Q: What is the target, and where does the antibody sit?

A: It is a DUF2846 domain-containing protein from Bacteroidota. The modelled site covers a short helix and nearby loops, edged by lysines. All structures and outcomes here come from computer prediction, not from an assay.

Q: Here is the target sequence: MKAFKLIALFAYLITGSFTAFSQTNAGQVYLIRSTGYTGSAVNYSFYIDDQLICKLKNKSFSIHDLGAGEHTLSVVSGGLSTGKKSPPLKIMVAEGKTNYVSVVSTQSGYANKITCQEITQNSAEPVLAKAKEKKDCLSK

And here is the starting antibody Fv: VH: QVQLQQPGAELVKPGASVKVSCKASGYIFTDVSMYWVKQRPGQGLEWIGRIDPDDGDTNYNQKFKGKATLTVDKSSSTAYMQLSSLTSEDSAVYYCAIYIETNEIIMAYWGQGTSVTVSS VL: DIVMTQSQKFMSTSVGDRVSVTCKASQNIGNYLAWYQQKPGQSPKALIYSASNRFSGVPDRFTGSGSGTDFTLTISNVQSEDLAEYFCQQQKDEPYTFGAGTKLELK

This is the structural model for those sequences.
Amino acid sequence: MKAFKLIALFAYLITGSFTAFSQTNAGQVYLIRSTGYTGSAVNYSFYIDDQLICKLKNKSFSIHDLGAGEHTLSVVSGGLSTGKKSPPLKIMVAEGKTNYVSVVSTQSGYANKITCQEITQNSAEPVLAKAKEKKDCLSK
Amino acid sequence: QVQLQQPGAELVKPGASVKVSCKASGYIFTDVSMYWVKQRPGQGLEWIGRIDPDDGDTNYNQKFKGKATLTVDKSSSTAYMQLSSLTSEDSAVYYCAIYIETNEIIMAYWGQGTSVTVSS
Amino acid sequence: DIVMTQSQKFMSTSVGDRVSVTCKASQNIGNYLAWYQQKPGQSPKALIYSASNRFSGVPDRFTGSGSGTDFTLTISNVQSEDLAEYFCQQQKDEPYTFGAGTKLELK
């Protein structure tokens, strides 16, 4: 008790107010791409708050720390620079909580329309168990 | 416009290795997986494998595991297929190919093929 | 591996005819099937994706049909430039296997 409190207080004083910034007001977001039998040879580009955050292939996911509050997510098929982002999905990120966002394909004529959808942890877990985490989301 | 350029021919000796190139242009190289296909007269078309240029991830037809190795060089937008321990059964035309699939358009492109000849 | 069977190796036809090339999958592949045309000395040219959709620049006389296990490429009003070999390929599960081909010849 005494040694732990002293170490914690010492770390707080040495780093000053910095120590709180990295661990407070942040939640996690999982970006999940599992589009079934679509033999897509194309990586999907994921945007958070209109910033490109990750390119994901089928059966993969990535994990991002975001500040608490409202964020927007969108997705677009890659390969050609002329693609349009999906309509943005709004999510609320809470400190210490996790949001799960997946890609949904909707058949429209000859093409698949893709969008982001928030899903529950229970829905995400079986998909994540069969998916590969991408650690370095953007290539060099 | 999308192009996949391959050398026309490679002449190699049995037991050696060969590295067939496929230089890509006209699209975002790291966004699109590349496929390799073998064609021998009388054997039809055989799917060899796929490589994702973004992270180098591969999947091989079991028949070609240990025979073919797929790599990429992102800086030159070039994919490579190495064939090892060459025999006469490896004499064939080899193609690289891509599919670009968007929410509005699907396109397919094939290289012109590289004729690999294994002879003593 | 999914086996793709093209039961006819050769088909004879005349200009102006209507011909059908068939392809059978060893299991349900939904509509994940492509058709290719290949002329001697050339790479394959993609004709049809998702069983029934033409690639850009493919003439209207080429139509694809079928789903599940049985697929057909129909060429109406055959032209001399249509003399080629035709392959199907399933695109549901890797390895994306091909049929053995059907060679279309003029009588």
């Amino acid at each position: 008790m005494k040694a732990f409190k002293l170490i914690a207080l010492f770390a707080y004083l040495i780093t000053g107010s910095f120590t709180a910034f990295s661990q407070t007001n942040a939640g996690q977001v999982y970006l999940i791409r599992s589009t079934g039998y679509t033999g897509s040879a194309v990586n999907y580009s994921f945007y958070i708050d209109d910033q490109l955050i990750c390119k994901l292939k089928n059966k993969s996911f990535s994990i991002h720390d975001l500040g608490a509050g409202e964020h927007t997510l969108s997705v677009v098929s890659g390969g050609l620079s002329t693609g349009k982002k999906s309509p943005p999905l709004k999510i609320m990120v809470a400190e210490g909580k996790t949001n799960y966002v997946s890609v949904v394909s909707t058949q429209s004529g000859y093409a698949n329309k893709i969008t982001c959808q928030e899903i529950t942890q229970n829905s995400a877990e079986p998909v994540l168990a069969k998916a590969k985490e991408k650690k370095d989301c953007l290539s060099k | 416009q999308v192009q996949l350029q391959q050398p026309g021919a490679e002449l190699v000796k049995p037991g050696a290795s060969v590295k067939v190139s496929c230089k890509a242009s006209g699209y975002i190289f790291t966004d699109v997986s590349m496929y390799w296909v073998k064609q021998r007269p009388g054997q039809g078309l055989e799917w060899i494998g796929r490589i994702d240029p973004d992270d180098g991830d591969t999947n091989y037809n079991q028949k070609f595991k240990g025979k073919a190795t797929l790599t990429v060089d992102k800086s030159s937008s070039t994919a490579y297929m190495q064939l090892s321990s060459l025999t006469s059964e490896d004499s064939a035309v080899y193609y690289c190919a891509i599919y670009i699939e968007t929410n509005e358009i699907i396109m397919a492109y094939w290289g012109q093929g590289t004729s690999v000849t294994v002879s003593s | 591996d999914i086996v793709m069977t093209q039961s006819q190796k050769f088909m004879s036809t005349s200009v102006g005819d209507r011909v059908s090339v068939t392809c059978k999958a060893s299991q349900n592949i939904g509509n994940y099937l492509a058709w290719y045309q290949q002329k001697p000395g050339q790479s394959p040219k993609a004709l049809i994706y998702s069983a029934s959709n033409r690639f850009s620049g493919v003439p209207d006389r080429f139509t694809g049909s079928g789903s599940g296990t049985d697929f057909t490429l129909t060429i109406s009003n055959v032209q001399s430039e249509d003399l080629a070999e035709y392959f199907c390929q399933q695109q549901k599960d890797e390895p994306y296997t091909f049929g053995a081909g059907t060679k279309l010849e003029l009588k």

How are residues labelled?

A: Binder residues carry H: or L: for the heavy or light chain, and target residues have no prefix. Numbering is sequential along each chain.

Q: What does H:D52Y/L:Y49R do?

A: The pair outperforms the start in silico and becomes the parent sequence. In CDR-H2, H:Tyr52 keeps the hydrogen bond to Asn43 and trades a salt bridge with Lys57 for packing against both residues. Framework L:Arg49 hydrogen-bonds to the Ala111 backbone, whereas tyrosine only grazed Tyr110. Either the ring's broad surface or arginine's reach could be responsible.

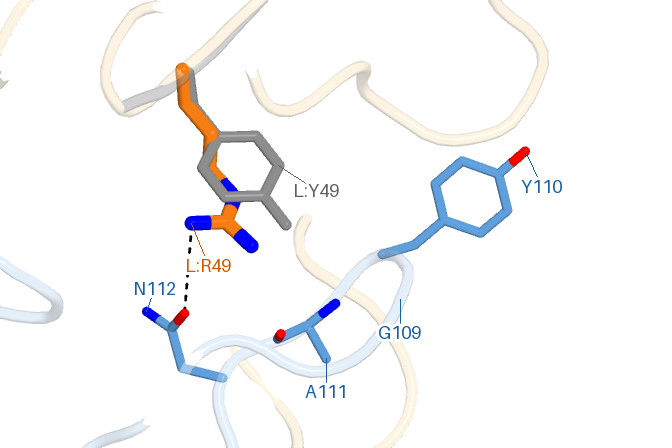
L:Y49R near Tyr110 and Ala111, with the old binder overlaid on the new pose, the old side chain gray, the new one orange and target residues blue. Only one of the repeated predictions is pictured each time, with dashes for its possible hydrogen bonds; the description keeps to bonds found in a majority of the models.

Q: And H:S33N/H:Y99I?

A: The modelled interface improves, and both changes are kept. In CDR-H1, H:Asn33 retains serine's contacts with Ala41, and its longer side chain adds a hydrogen bond to the Ser40 backbone. In CDR-H3, H:Ile99 rests against Ala41, which tyrosine only brushed. Together they seem to fit the helix more closely.

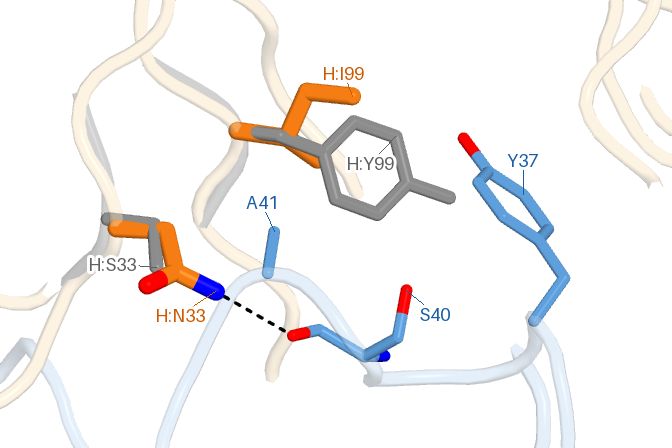
H:S33N/H:Y99I beside Tyr37, Ser40 and Ala41.

Q: What about H:D57E/H:E101F/L:Y32L?

A: This round is predicted to be neutral, so the parent sequence stands. H:Glu57 still pairs with Lys57, and L:Leu32 still meets Tyr37. In CDR-H3, H:Phe101 exchanges a hydrogen bond to the Gly39 backbone for packing against Gly39, Val42 and Asn112. Packing lost at Ala41 and Ser81 may offset that.

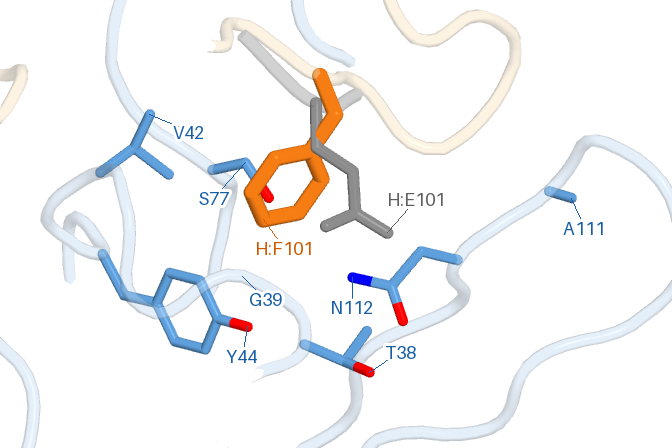
H:E101F among Gly39, Val42 and Asn112.

Q: How does H:I28D/H:I100F fare?

A: It ranks lower. H:Asp28 gains a salt bridge to Lys55 but loses isoleucine's contact with Ser81, while H:Phe100 lies against Leu80 as isoleucine did. The cost may come from less nonpolar surface in CDR-H1 or more bulk in CDR-H3.

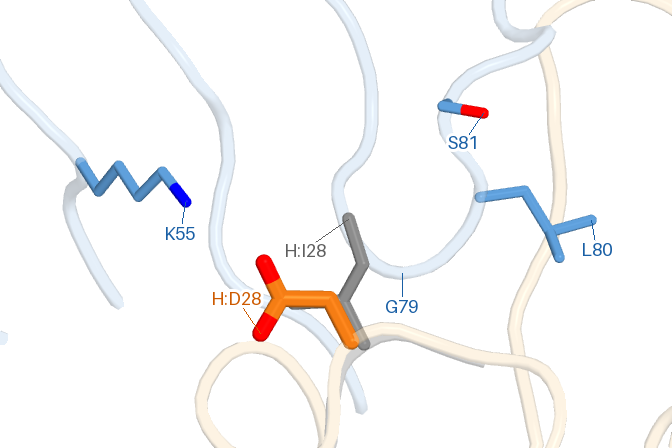
H:I28D near Lys55, Gly79 and Ser81.

Q: And H:D54I/H:N103R?

A: This is a far poorer predicted binder. H:Ile54 cannot form aspartate's salt bridge to Lys134. H:Arg103 stays against Lys84, but its hydrogen bond moves from that residue's backbone to Ile114's. Packing at Ala41 and Ser81 also disappears, so the lost charge pair may be only part of the cause.

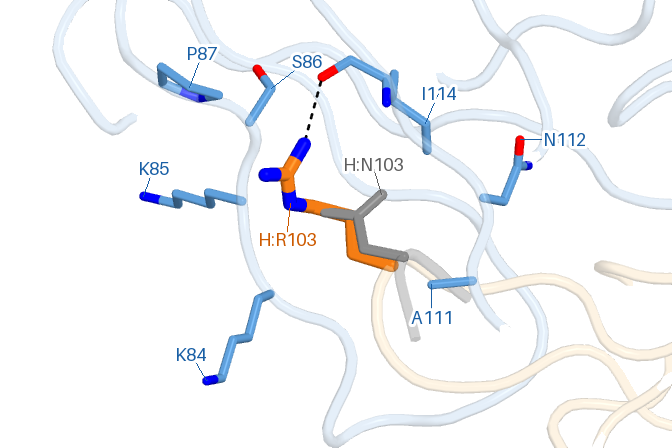
H:N103R near Lys84 and Ile114.

Q: What happens with H:Y35A/H:Y52R?

A: The modelled interface deteriorates. H:Ala35 gives up tyrosine's light touch on the helix. H:Arg52 still hydrogen-bonds to Asn43 but brings positive charge close to Lys57, which probably repels it. The H:Asp54 salt bridge is also lost.

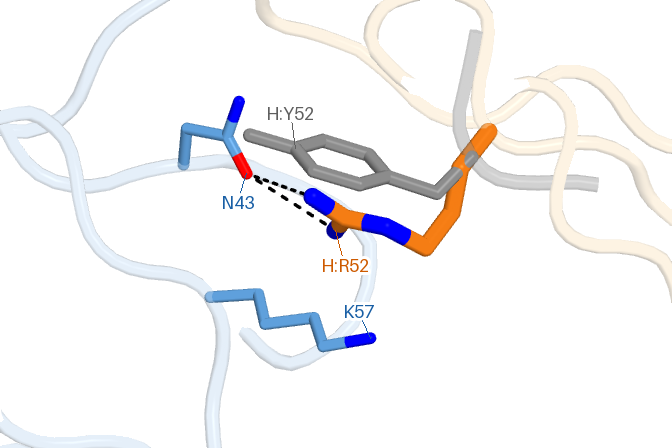
H:Y52R beside Asn43 and Lys57.

Q: What about H:E101F/H:I106P/H:M107T?

A: It ranks higher and becomes the parent sequence. H:Phe101 replaces the hydrogen bond to Gly39 with packing against Thr38, Val42 and Ser77. H:Pro106 settles on Thr38, whereas isoleucine skimmed Tyr110 and Ala111. Position H:107 makes no stable contact either way.

Nearby, H:Glu104 gains hydrogen bonds to the backbone of Asn112 and Ile114. Proline's rigidity may help shape CDR-H3 along that strand, but no single change can be credited.

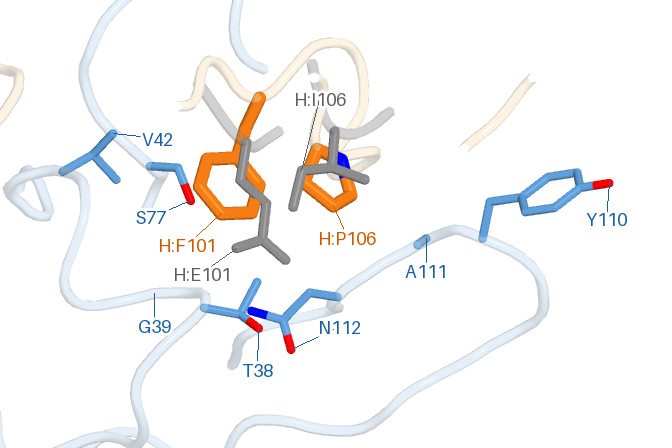
H:E101F/H:I106P around Thr38, Val42 and Ser77.

Q: And H:I105Y/L:R49H?

A: The pair underperforms the new parent sequence in silico. H:Tyr105 covers Tyr110 and Ala111 as isoleucine did. L:His49 loses arginine's packing against Thr38 and its hydrogen bond to the Tyr110 backbone, plausibly because it is too short.

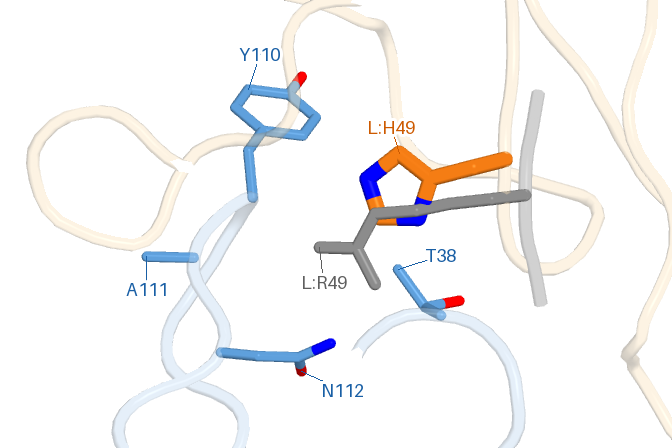
L:R49H near Thr38 and Tyr110.

Q: What does H:D55N/L:F55T do?

A: It is predicted to be strongly deleterious. H:Asn55 resembles aspartate in shape but lacks the charge for its salt bridge to Lys57. Position L:55 only grazes Tyr110 before and after. The lost charge is the likelier cause, though phenylalanine could have a structural role.

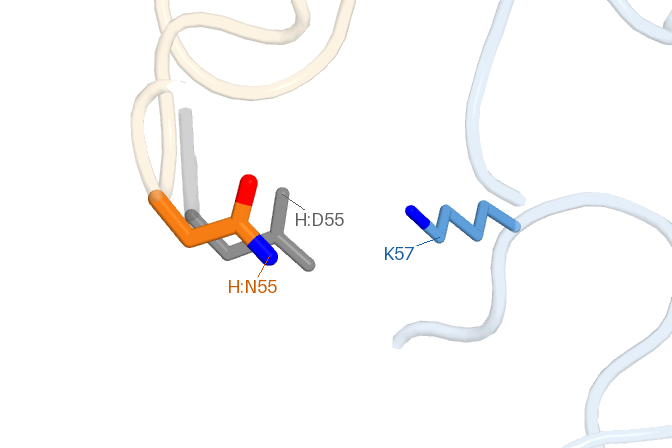
H:D55N beside Lys57.

Q: How about H:D57E/L:R49Y?

A: It ranks lower. H:Glu57 preserves the Lys57 salt bridge. L:Tyr49 still hydrogen-bonds to the Tyr110 backbone, but Thr38 loses its packing with both this position and H:Pro106, which may explain the decline.

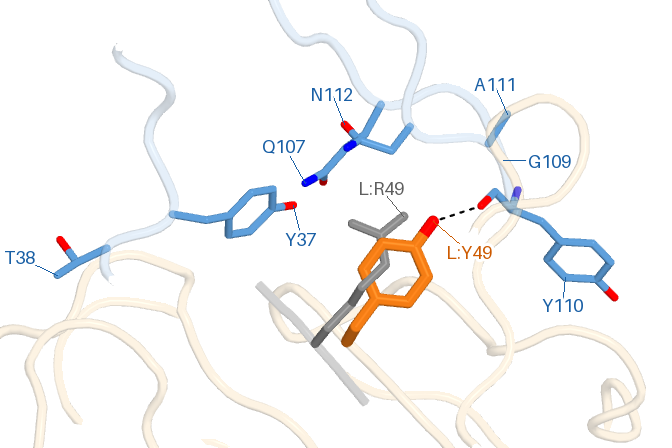
L:R49Y near Thr38 and Tyr110.

Q: And H:Y35S/H:D54F?

A: The result is a poorer predicted binder. H:Ser35 loses a faint contact with the helix. H:Phe54 spreads over Lys55, Lys134, Leu138 and Ser139, but that packing may not repay the lost salt bridge to Lys134.

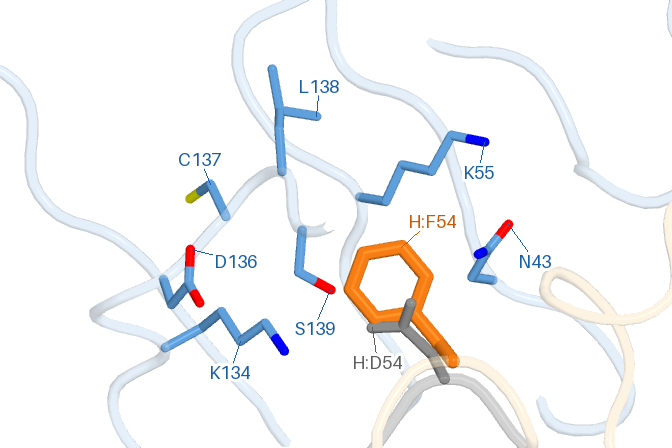
H:D54F among Lys55, Lys134, Leu138 and Ser139.

Q: What comes of H:D31G/H:Y52K?

A: It ranks far lower, and the binder cannot be placed reliably, so its new contacts are unknown. In the parent sequence, H:Asp31 pairs with Lys55 and hydrogen-bonds to Asn43 and the Gly79 backbone. Glycine removes that side chain, while H:Lys52 would put a like charge near Lys57. Both could contribute.

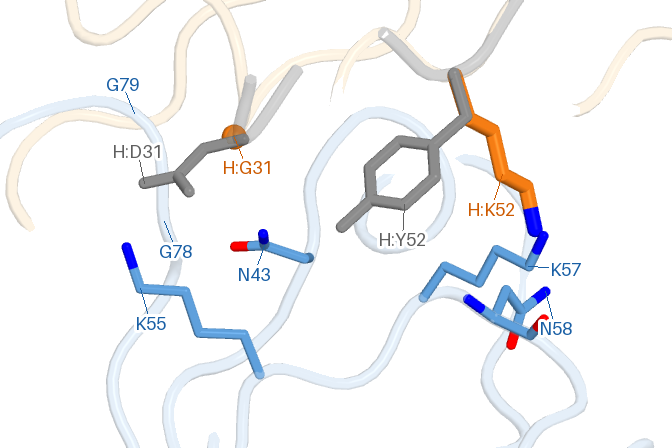
H:D31G/H:Y52K overlaid on the earlier pose, near Asn43, Lys55, Lys57 and Gly79.

Q: And H:F101D/H:E104D?

A: The pair is predicted to be deleterious. H:Asp101 hydrogen-bonds to Ser77 but loses the ring's packing against Thr38 and Val42. H:Asp104 keeps the Asn112 and Lys113 contacts but not the hydrogen bond to Ile114, perhaps for lack of reach.

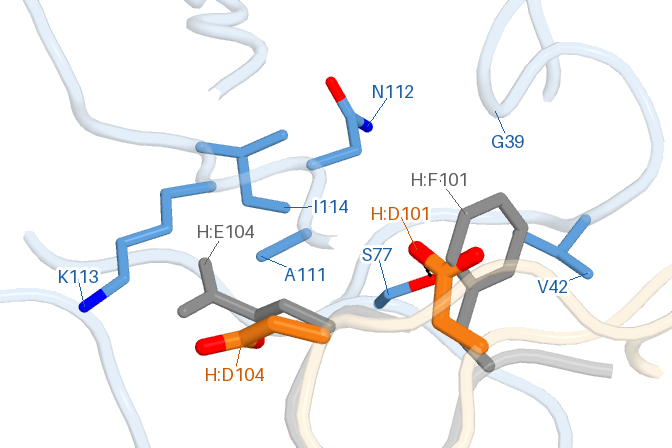
H:F101D/H:E104D near Val42, Ser77, Asn112 and Ile114.

Q: What about H:D31Q/L:Q91V?

A: It underperforms by a wide margin in silico, and its placement is too uncertain to read contacts from. H:Gln31 lacks the charge that paired with Lys55, and L:Val91 shortens a CDR-L3 side chain that lay against Tyr37. This again suggests that H:Asp31 matters, although neither round isolates it.

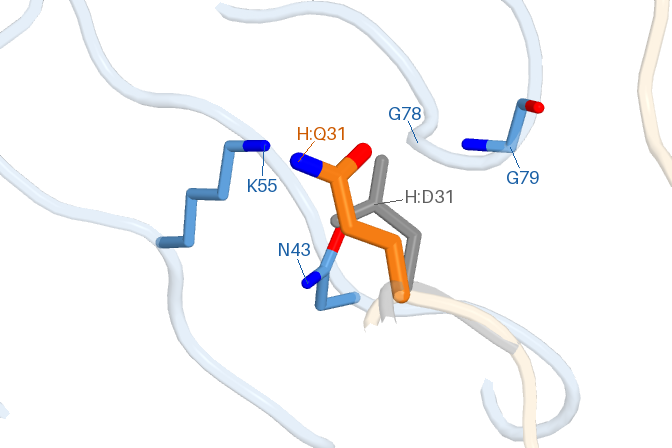
H:D31Q overlaid on the earlier pose, near Asn43, Lys55 and Gly79.

Q: How does H:I28V/H:Y52I/H:I99M fare?

A: The modelled interface deteriorates. The smaller H:Val28 keeps Gly79 but loses Leu80 and Ser81. H:Ile52 has no hydroxyl to offer Asn43 and scarcely reaches Lys57. H:Met99 only brushes Tyr37 and Ala41, where isoleucine sat snugly. Any of these losses could matter.

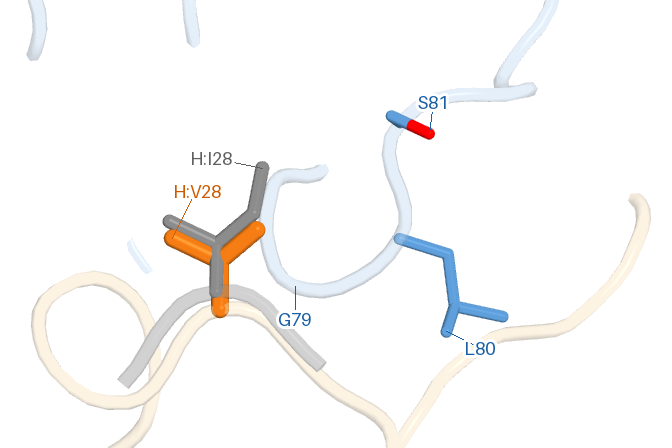
H:I28V beside Gly79, Leu80 and Ser81.

Q: And H:I28L/L:S56Y?

A: It ranks about level, so the parent sequence stays. H:Leu28 reproduces isoleucine's contacts from Gly79 to Ser81, as suits a similar hydrophobic residue. L:Tyr56 meets Tyr110 as serine did, with no evident gain from the ring.

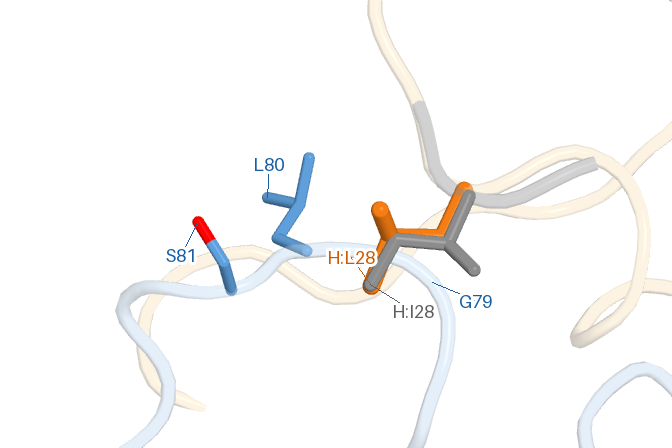
H:I28L beside Gly79, Leu80 and Ser81.

Q: What does H:I105P/H:P106G do?

A: It gives a poorer predicted binder. H:Pro105 holds Tyr110 but loses Ala111, and H:Gly106 loses Thr38. Moving the proline and adding a flexible glycine may also unsettle CDR-H3.

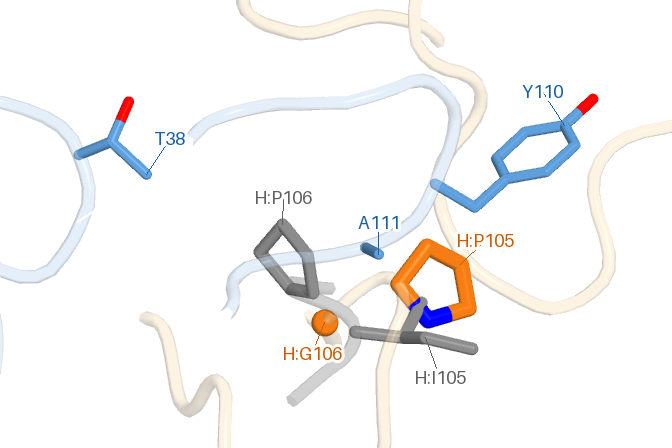
H:I105P/H:P106G near Thr38, Tyr110 and Ala111.

Q: Which design is best overall?

A: The one carrying H:S33N/H:D52Y/H:Y99I/H:E101F/H:I106P/H:M107T/L:Y49R. It ranks far above the start, and its interface is predicted with confidence.

Its sequence is: VH: QVQLQQPGAELVKPGASVKVSCKASGYIFTDVNMYWVKQRPGQGLEWIGRIYPDDGDTNYNQKFKGKATLTVDKSSSTAYMQLSSLTSEDSAVYYCAIIIFTNEIPTAYWGQGTSVTVSS VL: DIVMTQSQKFMSTSVGDRVSVTCKASQNIGNYLAWYQQKPGQSPKALIRSASNRFSGVPDRFTGSGSGTDFTLTISNVQSEDLAEYFCQQQKDEPYTFGAGTKLELK

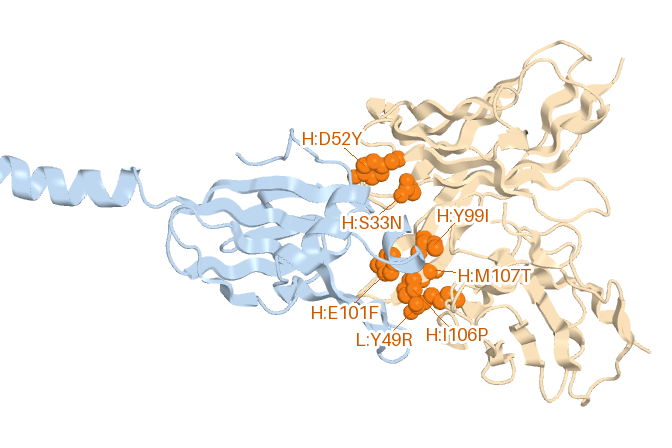
The final complex, with the target pale blue, the binder pale orange and side chains that differ from the start as orange spheres.

Q: So what does this target want from a binder?

A: Changes came in groups, so individual preferences are inferred. The predictions favor acids facing the lysines: H:Asp31 at Lys55, H:Asp54 at Lys134, and H:Asp55 and H:Asp57 at Lys57. Among them, H:Tyr52 supplies both packing and a hydrogen bond at Asn43.

Around the helix, they favor hydrogen bonding from H:Asn33 and nonpolar packing from H:Ile99, H:Phe101 and H:Pro106. Isoleucine or leucine at H:28 suits the Gly79 to Ser81 loop. From Tyr110 to Ile114, H:Ile105 provides packing, while the long polar side chains of H:Glu104 and L:Arg49 reach the target's backbone.

The predictions disfavor removing the acids at H:31, H:54 or H:55, placing positive charge beside Lys57, and giving up packing at Thr38 or Val42. An added salt bridge or aromatic contact does not necessarily make up for what it replaces.